# Tuning a two-helix minibinder against a methyltransferase small domain-containing protein

## The starting design

The target is a methyltransferase small domain-containing protein, and the binder has 77 residues.

Target sequence: MYEPEEDTYFLMNNIKTLVKSRKFRNVLEIGTGTGIISFNIAKYVEKILAVDINPEAVKLCEKNKKRFKFKNIEFRISNLFENIYEKSDLIFFNPPYLPVKEDLCWSGGKNGEEIIIKFLEKVASHLNKNGIAVILLSSFNDIKKLKHKYKLKLIDKKKLWFEELYCFKKEI

Starting binder: MKRSESDKELKHFNVLNRHKSSLARYQRAYKIIKARFEEAEKNGADPEEIKELKEMLREIKRFIKKIKRKIRELEKQ

Every structure and binding outcome here is predicted, and none is measured.

Helix 1 of the binder makes most of the contacts. Near its beginning, L10 and F13 rest against the target's F68, while E9 forms a salt bridge with the target's R67. Midway along, R25 pairs with the target's D7 and E163, and farther on, I32 and R36 reach the target's F140. Helix 2 lays M56, E59, I60 and F63 against the target's W161. Each candidate is built on the current lead and compared with it.

## The F68 patch and the W161 loop of the target

The first candidate changes L to F at position 10, and the modelled interface improves. The leucine touches the target's F68 and F70, and the phenylalanine keeps both while also reaching F39 and N40. A larger, flat ring probably fills this aromatic patch more completely. This becomes the current lead.

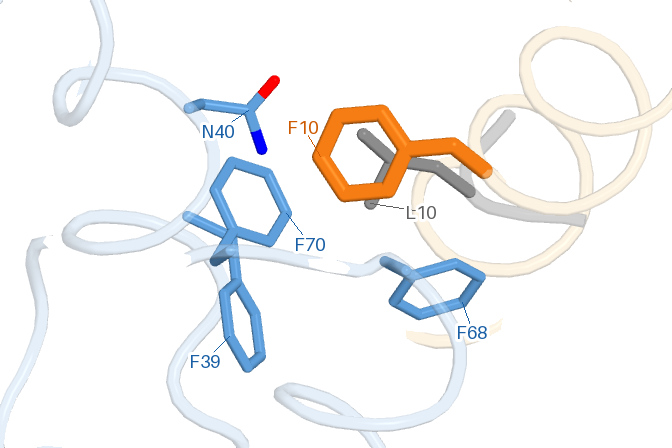
L to F at position 10 beside target F39, N40, F68 and F70, with the old side chain gray, the new one orange and the target's residues blue. In every panel, a dashed line is a polar contact in that particular model; the discussion ignores those that don't recur across predictions.

Next come F to V at position 10, R to H at 18, M to F at 56 and F to L at 63, a set expected to hurt badly. Of the target's aromatic patch, the short valine reaches only F68. The binder's H18 stays against target Y9 but lacks the arginine's backbone hydrogen bond to T8. On helix 2, F56 keeps the methionine's partners, and L63 settles against target W161. Shrinking position 10 is a likely cause, though it is not isolated, and the lead stands.

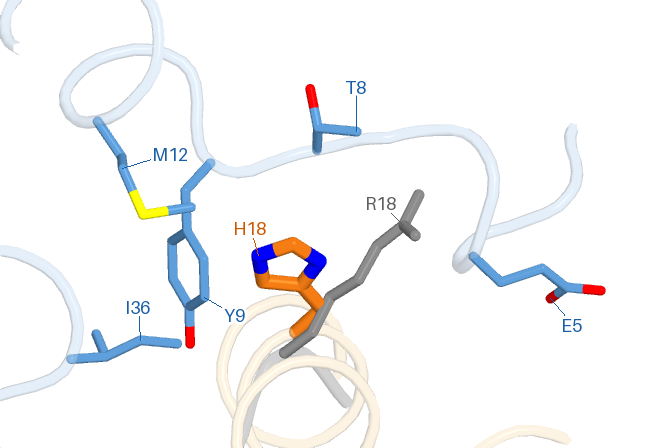
R to H at position 18, with target E5, T8, Y9, M12 and I36.

With I to Y at position 33 and E to R at 59, the modelled interface improves. The isoleucine only grazes target F140, whereas the tyrosine packs against it and hydrogen-bonds to the backbone of F162. Tyrosine seems suited to this spot because it offers both a ring and a polar tip. Position 59 lies against target W161 before and after, and the binder's Y26 gains a hydrogen bond to that tryptophan. The credit cannot be divided, and both mutations enter the lead.

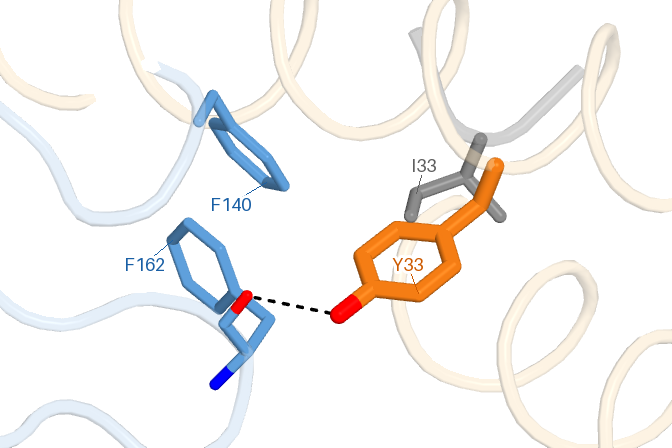
I to Y at position 33, with target F140 and F162.

Changing E to M at position 9, F to R at 10, R to Y at 25 and R to L at 59 makes the modelled interface deteriorate sharply. No reliable placement of the binder emerges, so only the old contacts can be read. The mutations remove the salt bridges from binder E9 to target R67 and from binder R25 to target E163, and they put a charge where F10 sits among aromatic rings. Any of these could contribute, and none is kept.

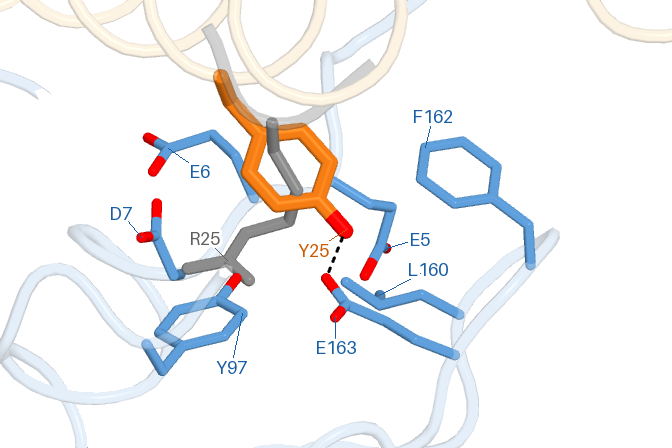
R to Y at position 25, with target E5, E6, D7, Y97, L160, F162 and E163.

## Along helix 1

F to T at position 10, paired with I to V at 32, is expected to hurt greatly. The small, polar threonine makes no consistent contact with the target, and the binder's neighbouring F13 loses target T34 and I36. V32, meanwhile, still touches target F140 and adds V100. The lost packing is concentrated near position 10, which makes threonine the likelier culprit. The lead is retained.

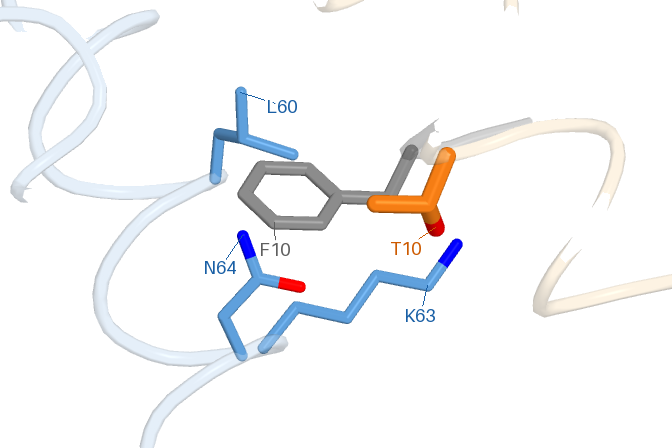
F to T at position 10, with the old binder laid onto the new pose and target L60, K63 and N64 drawn.

A single mutation, H to W at position 19, leaves the modelled interface about the same. The histidine packs against target Y2 and P4 and hydrogen-bonds to Y2, while the tryptophan keeps only P4. The binder's R18 picks up a hydrogen bond to target Y9, which may offset the loss. The bigger ring brings no evident gain, so histidine stays.

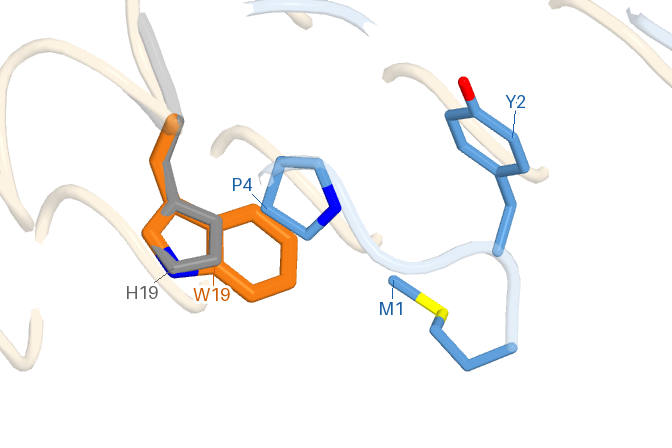
H to W at position 19, with target M1, Y2 and P4.

Under S to P at position 6, F to G at 10, I to V at 32 and F to Y at 63, the modelled interface deteriorates severely. The prediction cannot settle on a position for the binder. Proline removes the serine hydroxyl that bonds to the backbone of target R67, and glycine leaves no side chain for the F68 patch. Both also tend to destabilize helices, so the beginning of helix 1 may suffer twice over. The candidate is dropped.

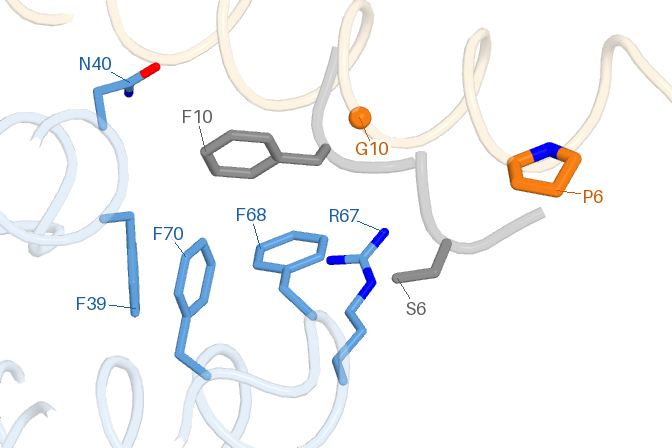
F to G at position 10 and S to P at 6, with the variant laid onto the earlier design's pose beside target F39, N40, R67, F68 and F70.

The following candidate carries R to K at position 28, K to L at 31, R to L at 36 and F to L at 63, and is expected to make little difference. Lysine rests on target Y97 as arginine does, and position 31 has no lasting contact in either form. L36 gives up target F140, while L63 keeps W161 but loses Y2. These contacts appear dispensable, and the tolerance of L63 suggests that it was not the main problem when it accompanied V10. The lead is unchanged.

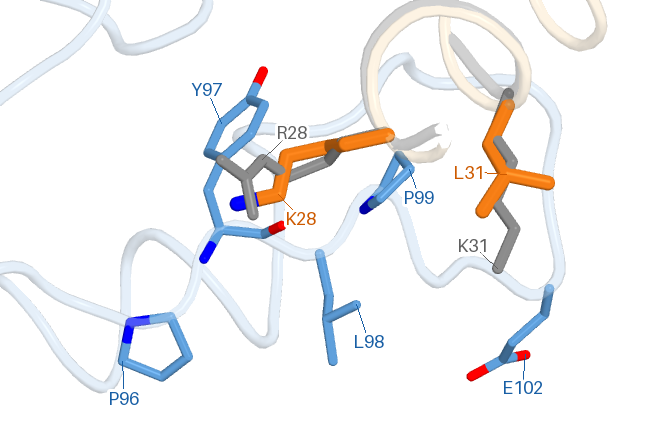
R to K at position 28 and K to L at 31, with target P96, Y97, L98, P99 and E102.

F to M at position 13 together with S to Y at 22 is expected to hurt a great deal. There is no dependable model of this complex. In the lead, binder F13 nestles among target T34, I36, F39 and F68, and the small S22 hydrogen-bonds to target Y2. Losing the ring at one site or crowding the other could explain the result. Neither mutation is adopted.

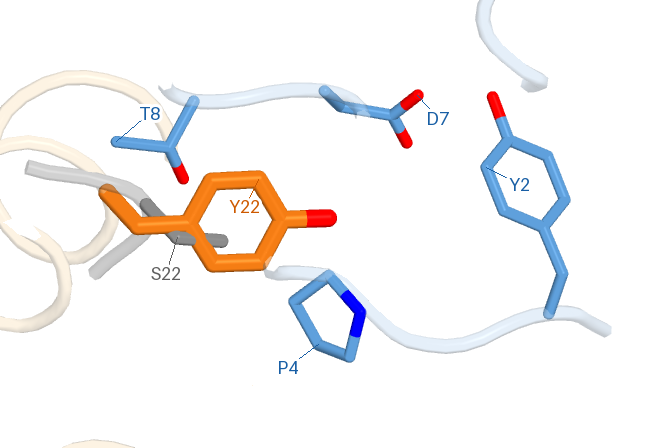
S to Y at position 22, with target Y2, P4, D7 and T8.

When F to M at position 13 is combined instead with Y to M at 33, the modelled interface again deteriorates steeply. M13 touches target N64 and F68 but leaves T34, I36 and F39. M33 keeps target F140 and, having no hydroxyl, loses the backbone bond to F162. Flexible methionine seems a poor substitute for these rings, although position 13 is never changed alone. The lead keeps both aromatics.

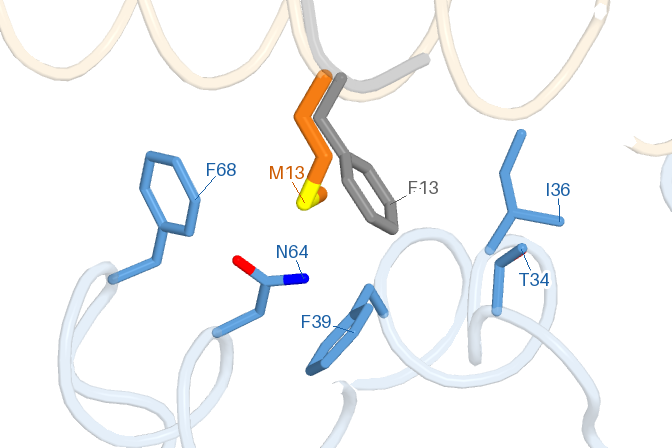
F to M at position 13, with target T34, I36, F39, N64 and F68.

## Around the target's Y97, F140 and F162

R to H at position 28, I to V at 32, F to L at 37 and I to L at 60 are together expected to help. The arginine touches only target Y97, whereas the compact histidine packs against Y97 and F140 and hydrogen-bonds to the backbone of L98. L60 adds target F162 to its contact with W161. V32 stays on F140, and position 37 remains without a steady partner. H28 and L60 are plausible sources of the gain, though neither is isolated. All four mutations pass into the current lead, which also suggests that V32 was not what undermined the earlier candidates carrying it.

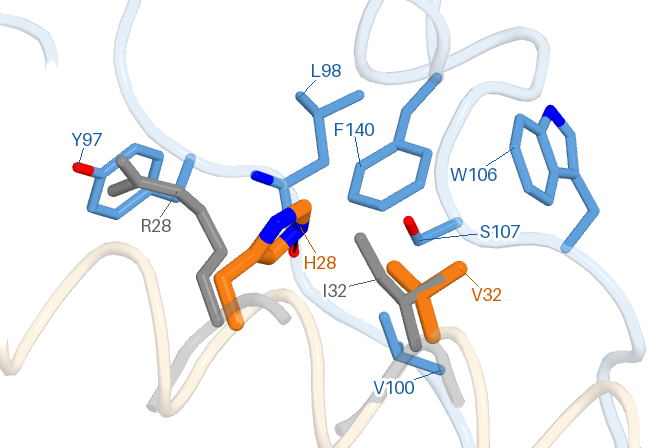
R to H at position 28 and I to V at 32, with target Y97, L98, V100, W106, S107 and F140.

With A to G at position 29 and M to I at 56, the modelled interface holds roughly steady. Alanine's methyl group packs against target F140 and F162, which glycine only brushes. Isoleucine likewise makes more marginal contact with target W161 than methionine does. The contacts do not explain why this thinner packing costs so little, and the lead stays.

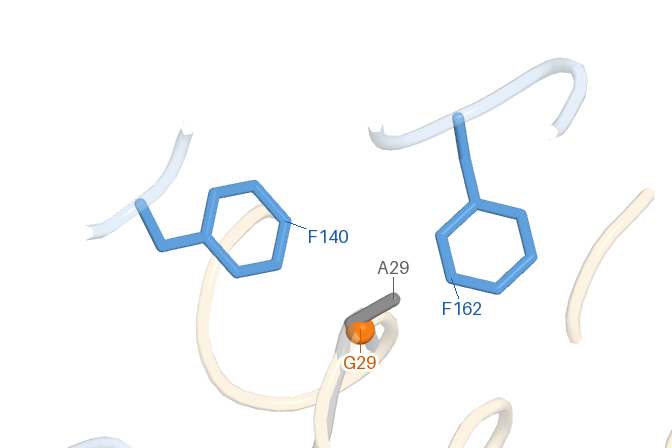
A to G at position 29, with target F140 and F162.

R to F at position 25 and R to K at 59 are expected neither to help nor to hurt appreciably. The binder's R25 forms salt bridges with target D7 and E163 and a hydrogen bond with Y97. Phenylalanine forfeits these but packs more widely, reaching E5, E6, L160 and L165 as well. K59 remains on target W161. Added packing may compensate for lost charge pairing, so the salt bridges look replaceable. Both arginines remain in the lead.

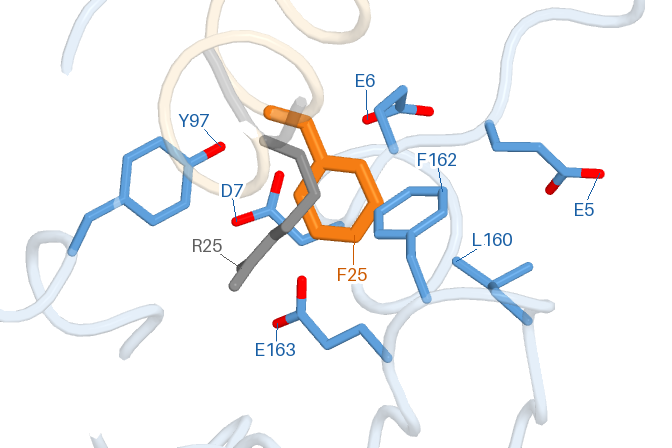
R to F at position 25, with target E5, E6, D7, Y97, L160, F162 and E163.

## Helix 2 and the target's N-terminal loop

The modelled interface deteriorates with R to A at position 59 and L to M at 60. The partners are unchanged: position 59 still touches target W161, and position 60 still touches W161 and F162. Alanine may cover less of the tryptophan, or methionine may fit less snugly, but the contacts leave this open. The pair is set aside.

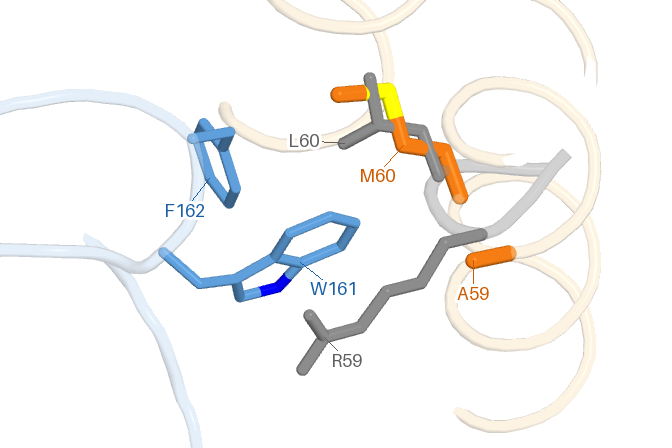
L to M at position 60 and R to A at 59, with target W161 and F162.

E to R at position 9, S to I at 22, E to D at 39 and R to F at 59 are expected to hurt substantially. The binder's R9 now places a positive charge near target R67, where glutamate makes a salt bridge. I22 keeps target P4 and E6 but loses the serine's hydrogen bond to the backbone of E5, and binder H19 loses its bond to target Y2. F59 stays on W161, and position 39 has no regular contact either way. Repulsion and a bulkier position 22 are both reasonable suspects, and the lead is kept.

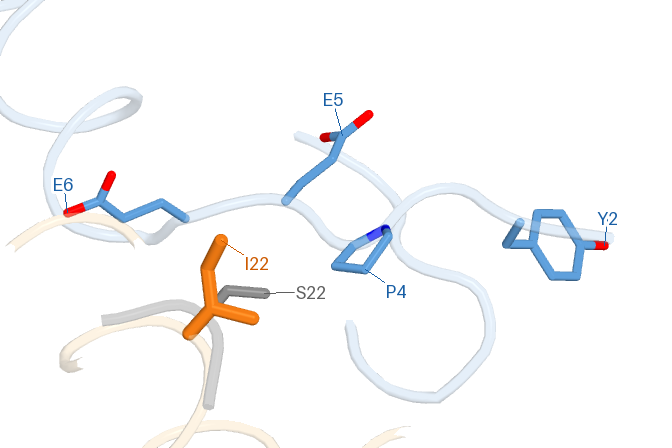
S to I at position 22, with target Y2, P4, E5 and E6.

S to A at position 22, Y to H at 26, K to A at 31 and R to I at 62 leave the modelled interface essentially level. Alanine at 22 keeps target P4 without the bond to E5, hinting that small size matters more there than the hydroxyl. H26 retains target F162 and exchanges E5 and W161 for Y2 and P4. A31 still touches target V100, and position 62 makes no stable contact. These mutations are not carried forward.

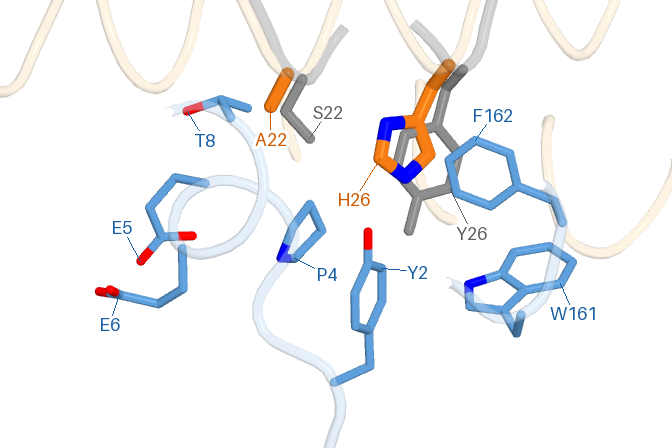
Y to H at position 26 and S to A at 22, with target Y2, P4, E5, E6, T8, W161 and F162.

## What this target wants from a binder

The best design overall is the lead established by the candidate that introduced H28. It differs from the start by F10, H28, V32, Y33, L37, R59 and L60, and its confidently modelled interface is greatly improved over the original.

Final binder: MKRSESDKEFKHFNVLNRHKSSLARYQHAYKVYKARLEEAEKNGADPEEIKELKEMLRRLKRFIKKIKRKIRELEKQ

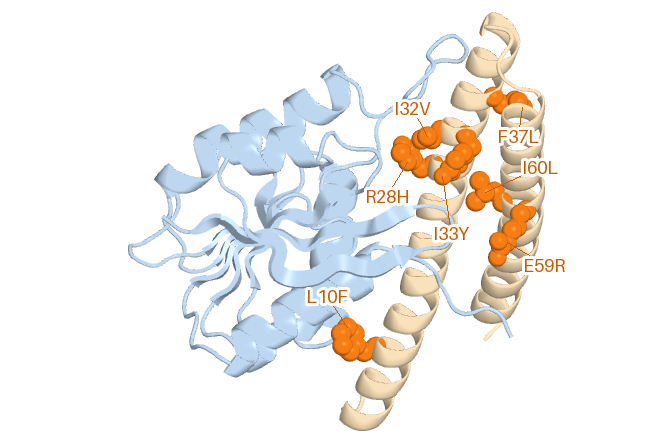
The whole final complex, with the target pale blue, the binder pale orange and the side chains that differ from the start as orange spheres.

The predictions favor phenylalanine at binder positions 10 and 13, filling the target surface around F39 and F68. Position 10 has the clearest evidence, since its gain comes from a lone mutation. Farther along helix 1, they favor rings that can also hydrogen-bond to the target's backbone: H28 to L98 and Y33 to F162, both packed against F140. On helix 2, the preferred combination is a long side chain at 59, arginine or lysine, with leucine at 60 against target W161 and F162. These preferences rest on grouped mutations.

The models also favor an acidic residue at binder position 9, opposite target R67, and a small one at 22, against the target's N-terminal loop. Position 25 appears to accept either arginine's charge pairing or phenylalanine's packing, and positions 19, 31, 36 and 62 tolerate the changes tried. Small or charged residues at 10, methionine at 13, bulk at 22 and a positive charge at 9 all appear only in candidates predicted to bind far more weakly, and are best avoided.